Designing a minibinder against FlgC

The target is FlgC, a rod protein of the flagellar basal body, from Armatimonas sp. Its sequence, possibly one domain of the protein, is: MSITSLRISGSGLTAERARLDAISRNIANVETTRRADGQPGPYLRQSVPFEAITSENGQLGGVKVLETIEFSEKDKPLKEVFMPGHVHADRKTGILKLPNVDIIEEMVDMIAATRAYEANIGAANATKSMIAHAIELGRL

The binder has 70 residues and two helices, and starts as: MSKKKKKKKKKIKKIKSALEELLERIDNFLDEEGGSPESKKDGNDPKEMQEFLQEIIKEMKEMLKEEKRE

This is the structural model for those sequences.
């Protein structure tokens, strides 16, 4: 199907899927004290921004998934807990730095993204119905 | 492992499972949308997908209530 409205709805579905993927990574790493990529410190919360795609007439628009961003410690402070027995806790203070991920916040975002995904499916269905009616009316 | 840590770990596991189920269902839906609509069957029905999403939202809200009460 290459109907313009369905492609616009499809880009929205893809965008919300990307947002949910970032949420999944945040939840999976809520207690990750050392990143696998070798960078120092714990996992940092990620977000996926969107940008509207507009053609010169704006008719072939949709959304574009931008590069994933990380929230630095300056953007969103790390959690700190006293856990001197932990291998990654500071040897002097006993303080362990944990990711700047809040499970409640991630769950709220997950619900919002799922609702947005549902809305895009509804829009695609409405477009299909309008096209079917237009064909029937014009015998196209 | 203390009761407190075991309880928190169990809650996070439930949240991960619900999210994994959601992502898997979305991936299947997107793959079927990319193919021929007529070659796809009940699994690609937008109405069934919307019902699934509503059920997942309900489950997520219930888990959110439990997390806030703790």
């Amino acid at each position: 199907m290459s109907i313009t409205s369905l492609r616009i709805s499809g880009s929205g579905l893809t965008a919300e899927r990307a947002r949910l993927d970032a949420i999944s990574r945040n939840i999976a790493n809520v207690e990750t004290t050392r990143r696998a990529d070798g960078q120092p410190g714990p996992y940092l919360r990620q977000s996926v921004p969107f940008e509207a795609i507009t053609s010169e007439n704006g008719q072939l628009g949709g959304v574009k998934v931008l590069e994933t961003i990380e929230f630095s410690e300056k953007d969103k402070p790390l959690k700190e807990v006293f856990m001197p027995g932990h291998v990654h806790a500071d040897r002097k203070t006993g303080i362990l730095k944990l990711p700047n991920v809040d499970i409640i916040e991630e769950m709220v975002d997950m619900i919002a993204a799922t609702r947005a995904y549902e809305a895009n499916i509804g829009a695609a269905n409405a477009t299909k119905s309008m096209i079917a009616h237009a064909i029937e009316l014009g015998r196209l | 492992m203390s009761k407190k840590k075991k309880k928190k770990k169990k809650k996070i596991k439930k949240i991960k499972s619900a999210l994994e189920e959601l992502l898997e269902r979305i991936d299947n839906f997107l793959d079927e949308e990319g193919g021929s609509p007529e070659s796809k069957k009940d699994g690609n029905d937008p109405k069934e997908m919307q019902e699934f999403l509503q059920e997942i939202i309900k489950e997520m809200k219930e888990m959110l209530k439990e997390e806030k009460r703790e």

The site lies mainly on two helical stretches of the target, Leu13 to Ala28 and Ile103 to Asn125. All structures and binding outcomes here come from computation, not measurement. Each round mutates the current lead, the best binder so far.

1. Q: Binder Pro46 rests on target Asn125, and binder Leu64 on target Ile104 and Met107. What does Pro46Ala/Leu64Asp do? A: Predicted binding is much weaker, and no reliable pose emerges. Burying a carboxylate among hydrophobic side chains is probably costly, though the proline's loss may contribute.

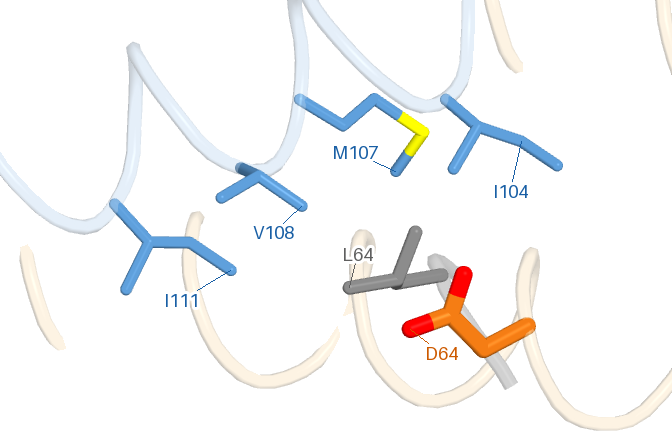
Leu64Asp overlaid on the earlier pose, with the old side chain gray, the new one orange, and target Ile104, Met107, Val108 and Ile111 blue. In every panel, a dashed line is a polar contact in that particular model; only those that persist from model to model count as bonds in the text.

2. Q: Lys8Leu/Leu23Glu/Glu33Ala/Leu53Phe replaces leucines touching target Arg17/Leu20 and Thr114/Tyr117/Glu118, plus residues grazing target Glu31 and Lys128. How does it fare? A: It is predicted to bind more weakly. Binder Glu23 pairs with target Arg17, and the phenylalanine reaches target Ile121. The pose shifts, with binder Leu8 taking target Ile27 and Met107 from binder Ile15, perhaps a poorer fit overall.

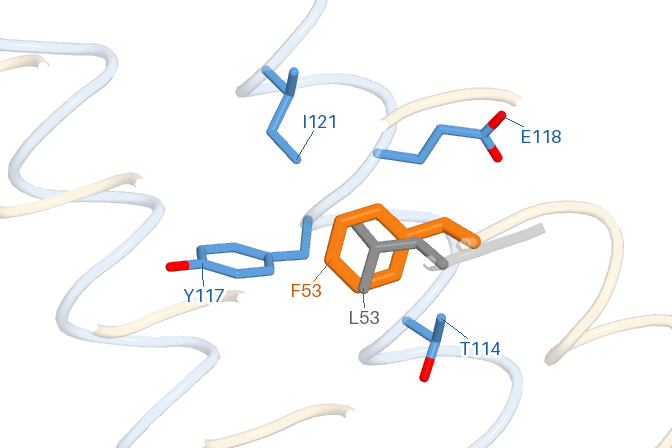
Leu53Phe beside target Thr114, Tyr117, Glu118 and Ile121.

3. Q: The binder's Leu22 and Leu23 cover target Arg17, Leu20 and Thr114, while its Pro46 and Gln50 meet target Glu118, Ile121 and Asn125. What follows from Leu22Thr/Leu23Tyr/Pro46Ser/Gln50Thr? A: The set is predicted to be strongly deleterious. The binder cannot be placed with confidence, possibly because packing suffers on both helices at once.

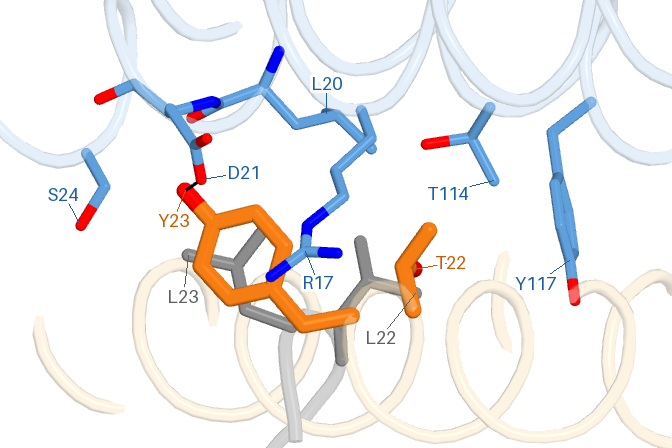
Leu23Tyr/Leu22Thr near target Arg17, Leu20 and Thr114.

4. Q: Binder Ile57 lies against target Thr114 and Arg115, and binder Leu64 against target Ile104 and Met107. What about Ile57Thr/Leu64Asn? A: Predicted binding is far weaker, without a dependable pose. Both replacements are polar, so lost hydrophobic burial along the second helix is a likely cause.

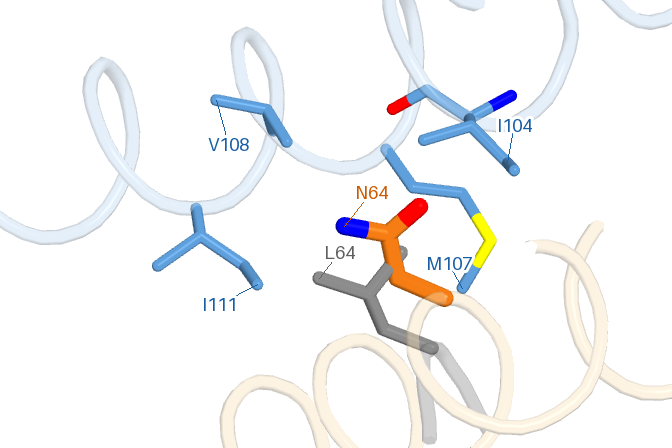
Leu64Asn overlaid on the earlier pose, near target Ile104 and Met107.

5. Q: Leu23Lys/Gln54Lys/Met60Ala/Met63Leu alters, in order, packing with target Arg17/Leu20, a hydrogen bond to target Glu118, packing with target Met110/Ile111, and a faint contact with target Met107. What results? A: The variant is predicted to bind much more weakly, and its placement is uncertain. A lysine near target Arg17 may be repelled, but no mutation is isolated.

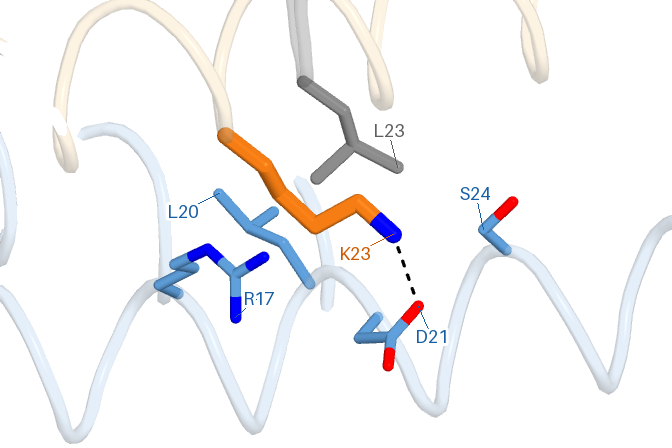
Leu23Lys with target Arg17, Leu20, Asp21 and Ser24.

6. Q: The binder's Gln50 and Gln54 contact target Glu118, and its Met60 and Lys61 contact target Ile111, with the lysine close to target Arg115. How does Gln50Arg/Gln54Lys/Met60Ala/Lys61Glu compare? A: Predicted binding is weaker. The binder adopts a different pose, where its Ala60 meets target Ile27 and Met107 and the other new residues make no lasting contact. That rearrangement obscures their individual effects.

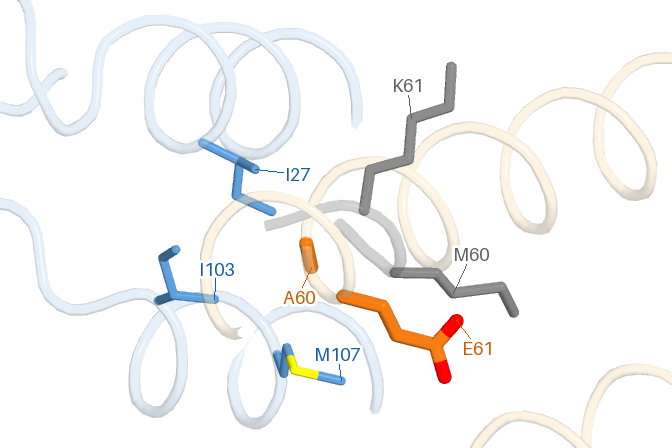
Met60Ala/Lys61Glu with target Ile27, Ile103 and Met107, the old binder overlaid on the variant's pose.

7. Q: Binder Lys9 has no consistent partner, and binder Leu30 only brushes target Arg17 and Tyr117. What does Lys9Arg/Leu30Glu do? A: The variant is predicted to bind more tightly and becomes the current lead. Binder Glu30 hydrogen-bonds to target Tyr117, while binder Arg9 remains unengaged. The glutamate is the likelier contributor, since a carboxylate suits a spot beside a hydroxyl and an arginine.

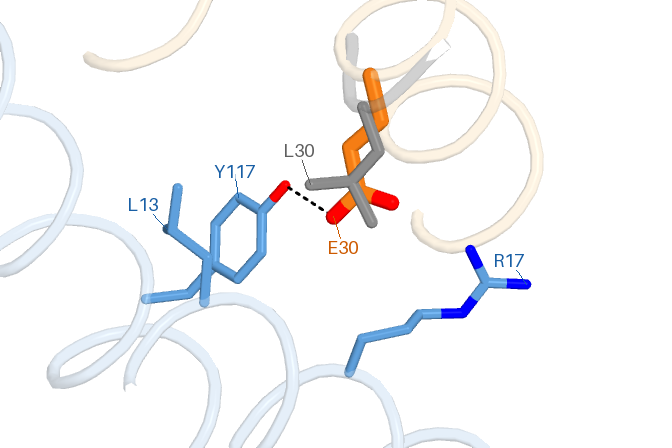
Leu30Glu beside target Leu13, Arg17 and Tyr117.

8. Q: Binder Lys16 leans on target Ile27 and Ala28, and binder Gln50 on target Glu118 and Ile121. What comes of Lys16Leu/Gln50Arg? A: The pair is predicted to be highly deleterious, leaving no trustworthy pose. Arginine may fit poorly at position 50, which would agree with round 6, but neither round tests it alone.

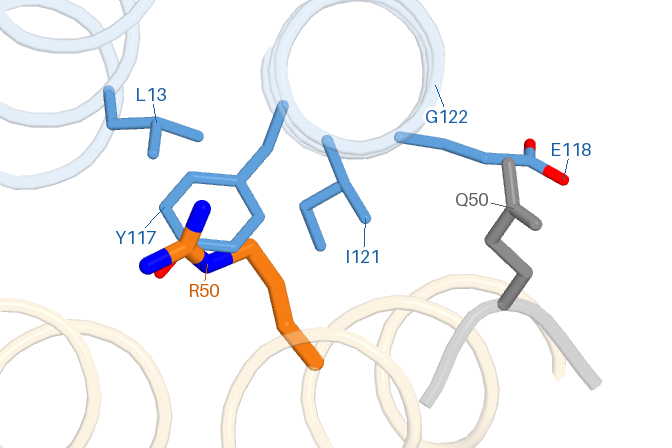
Gln50Arg overlaid on the earlier pose, near target Tyr117, Glu118 and Ile121.

9. Q: Binder Leu23 now touches target Leu20, and binder Met60 spans target Met110 and Ile111. How does Leu23Asn/Met60Ala fare? A: It is predicted to be neutral and is not kept. Binder Asn23 hydrogen-bonds to target Ser24, and the alanine still reaches target Ile111. The new bond may offset lost packing; neither original side chain appears essential.

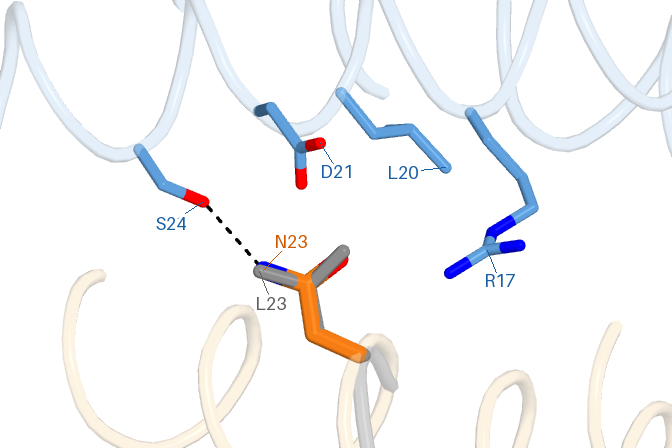
Leu23Asn near target Leu20 and Ser24.

10. Q: Binder Ile15 sits on target Ile27 and Met107, and binder Leu53 on target Thr114 and Glu118. What happens with Ile15Phe/Leu53Phe? A: Predicted binding is about the same, so the current lead stays. Binder Phe15 adds target Glu106 and Met110, and binder Phe53 adds target Tyr117 and Ile121. Contacts lost at binder positions 46, 50 and 61 may cancel these gains.

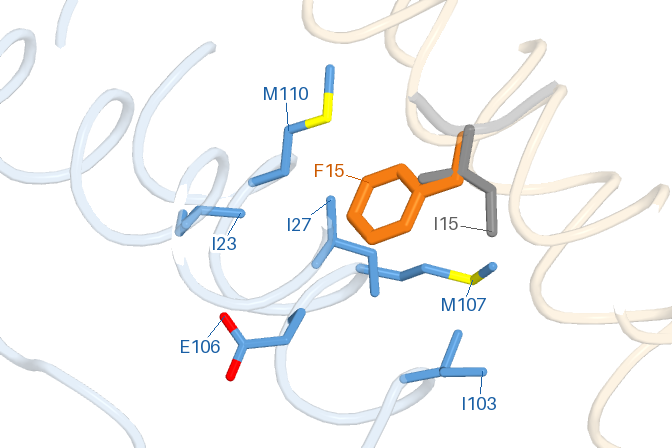
Ile15Phe among target Ile27, Glu106, Met107 and Met110.

11. Q: Binder Met60 covers target Met110 and Ile111, while binder Leu64 meets target Ile104, Met107 and Val108. What does the exchange Met60Leu/Leu64Met do? A: Predicted binding is much weaker, with no convincing pose. Both positions remain hydrophobic, which suggests that side-chain shape matters on this patch.

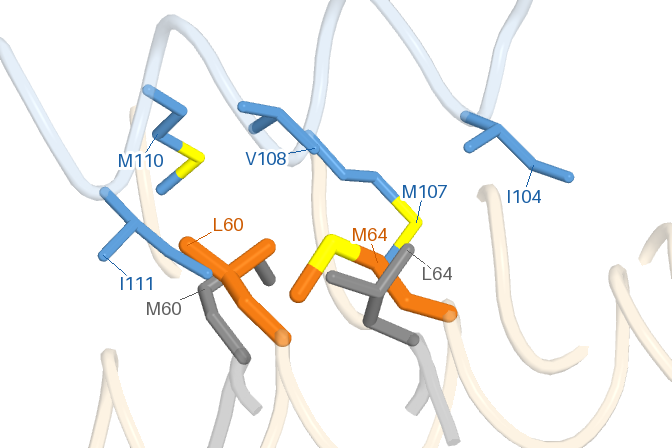
Met60Leu/Leu64Met overlaid on the earlier pose, with target Ile104, Met107, Met110 and Ile111.

12. Q: Binder Ser36 is a loop residue without a steady partner, and binder Lys61 rests on target Ile111 near target Arg115. How does Ser36Gly/Lys61Glu compare? A: It is predicted to be beneficial, and both mutations are carried forward. The glutamate keeps the packing and forms a salt bridge with target Arg115, while binder Leu64 gains target Ile111. Turning repulsion into attraction is the probable explanation.

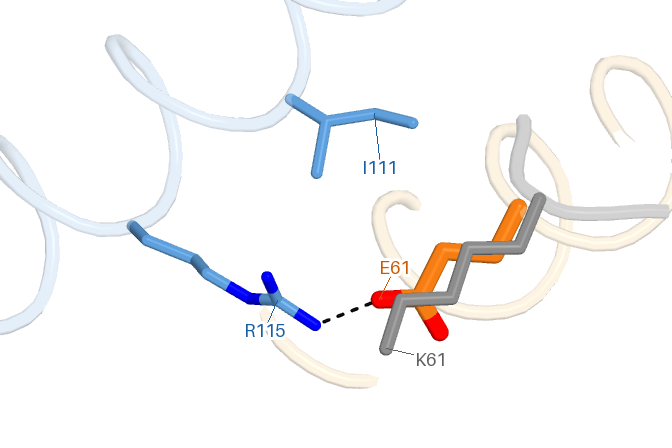
Lys61Glu beside target Ile111 and Arg115.

13. Q: Binder Glu33 now pairs with target Lys128, binder Asn44 and Lys47 lack stable contacts, and binder Glu67 touches target Ile104. What follows from Glu33Gln/Asn44Gly/Lys47Glu/Glu67Met? A: Predicted binding is stronger, making this the current lead. Binder Met67 spreads across target Ile103, Ile104 and Met107, binder Glu47 grazes target Asn125, and the salt bridge disappears. Added hydrophobic burial plausibly outweighs that loss, though the mutations are not separated.

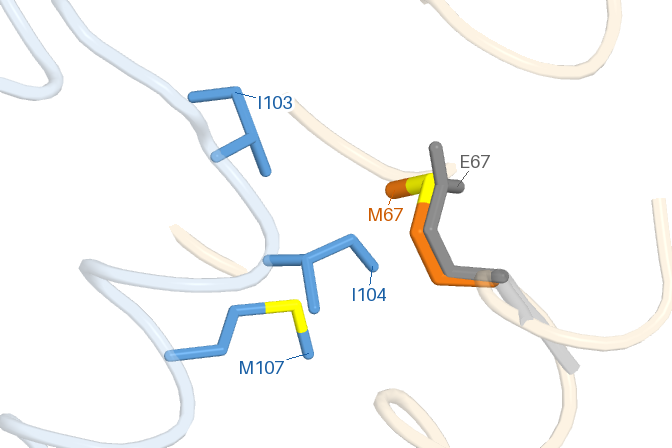
Glu67Met with target Ile103, Ile104 and Met107.

14. Q: Binder Leu19 contacts target Ile23, Ser24 and Met110; binder Gln50 hydrogen-bonds to target Glu118 and touches target Ile121. What about Leu19Met/Gln50Ala? A: The pair is predicted to be neutral and is set aside. Methionine keeps the leucine's partners, while alanine only skims target Glu118. The glutamine's bond seems dispensable in this combination.

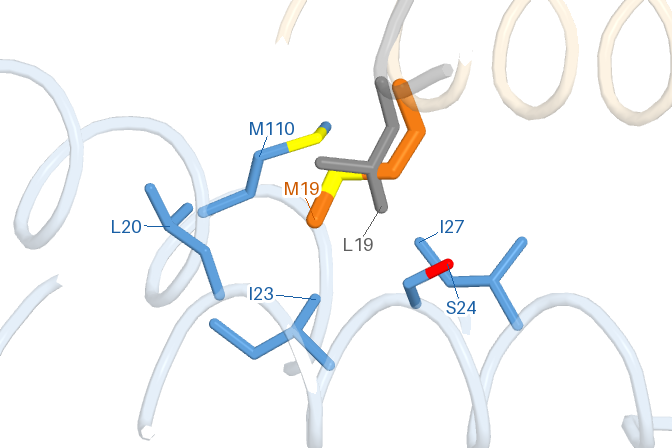
Leu19Met near target Ile23, Ser24 and Met110.

15. Q: Ile15Leu/Phe29Tyr/Glu61Asp/Leu64Ile changes residues that contact, respectively, target Met107/Met110, Ile121, Ile111/Arg115 and Ile104/Met107/Val108/Ile111. What is the effect? A: The variant is predicted to bind more weakly. Binder Leu15 and Tyr29 stay engaged, but binder Asp61 loses the salt bridge and binder Ile64 retains only target Met107 and Val108. Shorter reach and altered branching are likely causes.

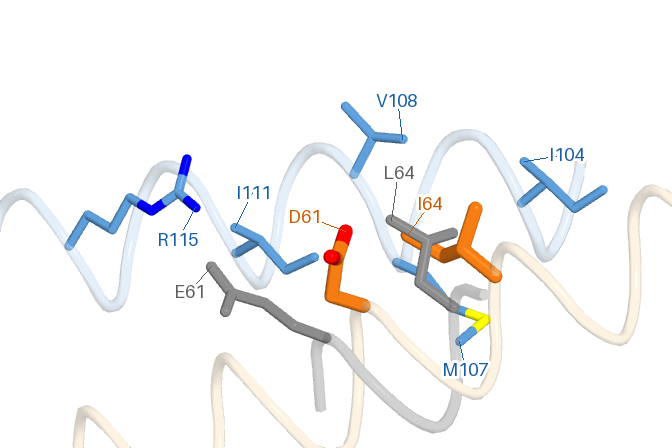
Leu64Ile/Glu61Asp with target Ile104, Met107, Val108, Ile111 and Arg115.

16. Q: Binder Lys5 grazes target Met83, and binder Glu30 bonds with both target Arg17 and Tyr117. What does Lys5Leu/Glu30Asp do? A: Predicted binding is essentially unchanged, and the current lead stands. The leucine finds no regular partner. Aspartate keeps the salt bridge to target Arg17 without the tyrosine hydrogen bond, suggesting that the charge pair suffices.

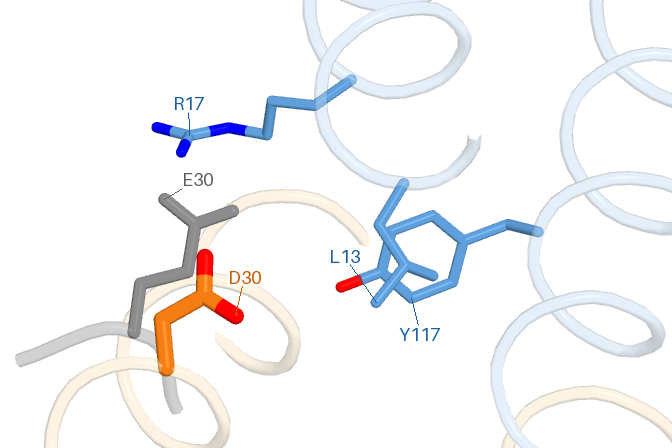
Glu30Asp beside target Leu13, Arg17 and Tyr117.

17. Q: Binder Arg9 lightly touches target Glu31, and binder Gln54 hydrogen-bonds to target Glu118. How does Arg9Asn/Gln54Arg fare? A: It is predicted to be neutral and is not adopted. Binder Asn9 remains marginal, while binder Arg54 forms a salt bridge with target Glu118. One polar interaction may simply replace another of similar worth.

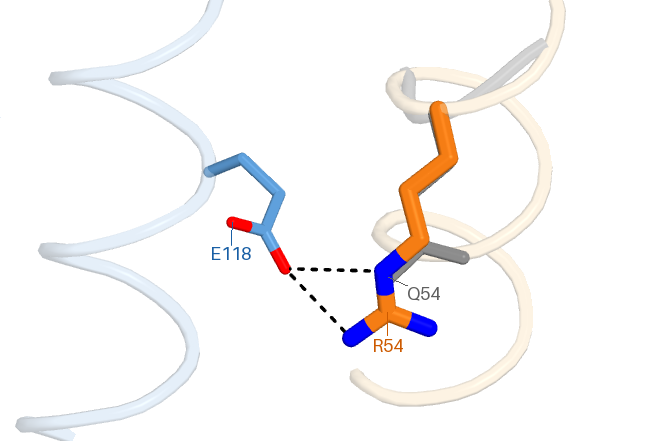
Gln54Arg beside target Glu118.

18. Q: Binder Asp27 forms a salt bridge with target Arg17, and binder Leu64 nestles among target Ile104, Met107, Val108 and Ile111. What comes of Asp27Tyr/Leu64Val? A: Predicted binding is far weaker. In a shifted pose, the tyrosine lies against target Arg17 and hydrogen-bonds to target Asp21 and the backbone of target Leu20. Valine keeps only target Met107. The new bonds apparently cannot repay the lost charge pair and packing.

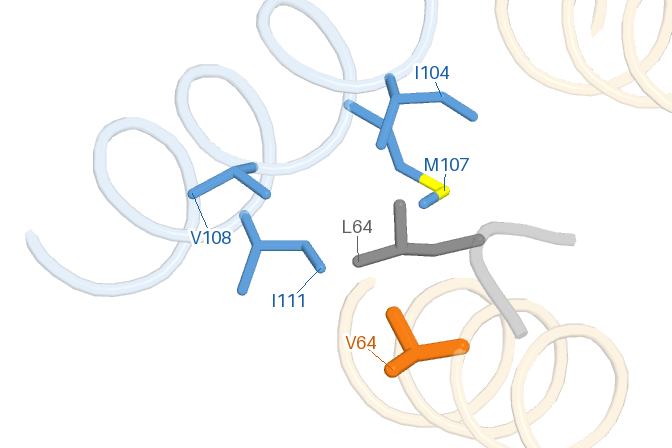
Leu64Val with target Ile104, Met107, Val108 and Ile111.

The best design overall comes from round 13 and carries Lys9Arg/Leu30Glu/Glu33Gln/Ser36Gly/Asn44Gly/Lys47Glu/Lys61Glu/Glu67Met. It has a confidently modelled interface and is predicted to bind much more tightly than the start. Its sequence is: MSKKKKKKRKKIKKIKSALEELLERIDNFEDEQGGGPESKKDGGDPEEMQEFLQEIIKEMEEMLKEMKRE

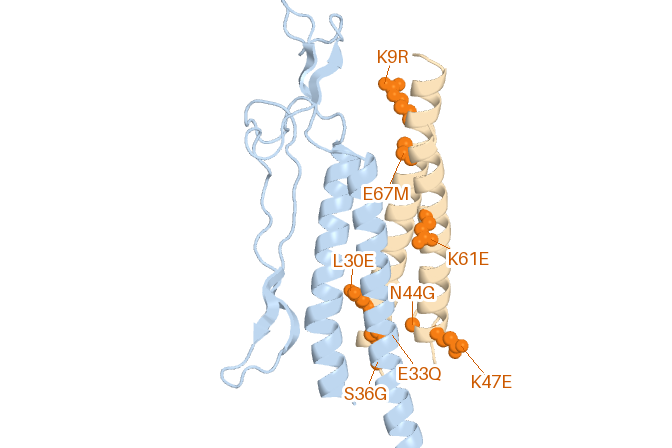
The final complex, with the target pale blue, the binder pale orange, and side chains that differ from the start as orange spheres.

The predictions favor two helices with a hydrophobic face. Binder Ile15, Leu19, Leu22, Ile26 and Phe29 supply it on the first helix, and Met49, Leu53, Ile57, Met60, Leu64 and Met67 on the second. The target patch from Ile103 to Ile111 appears to suit leucine at binder position 64 and methionine at 67. Every variant replacing that leucine has weaker predicted binding, although each also carries other mutations.

The predictions also favor acidic residues facing the target's arginines: binder Asp27 and either glutamate or aspartate at 30 for target Arg17, and the longer glutamate at 61 for target Arg115. In the combinations tried, the binder tolerates phenylalanine at 15 and 53, methionine at 19, asparagine at 23, alanine at 50 and 60, and arginine at 54, without predicted gain.

With the caution that all mutations come in groups, the predictions argue against polar residues at binder positions 57 and 64, a reshaped side chain at 64, arginine at 50, loss of the acid at 27, and positive charge beside either target arginine.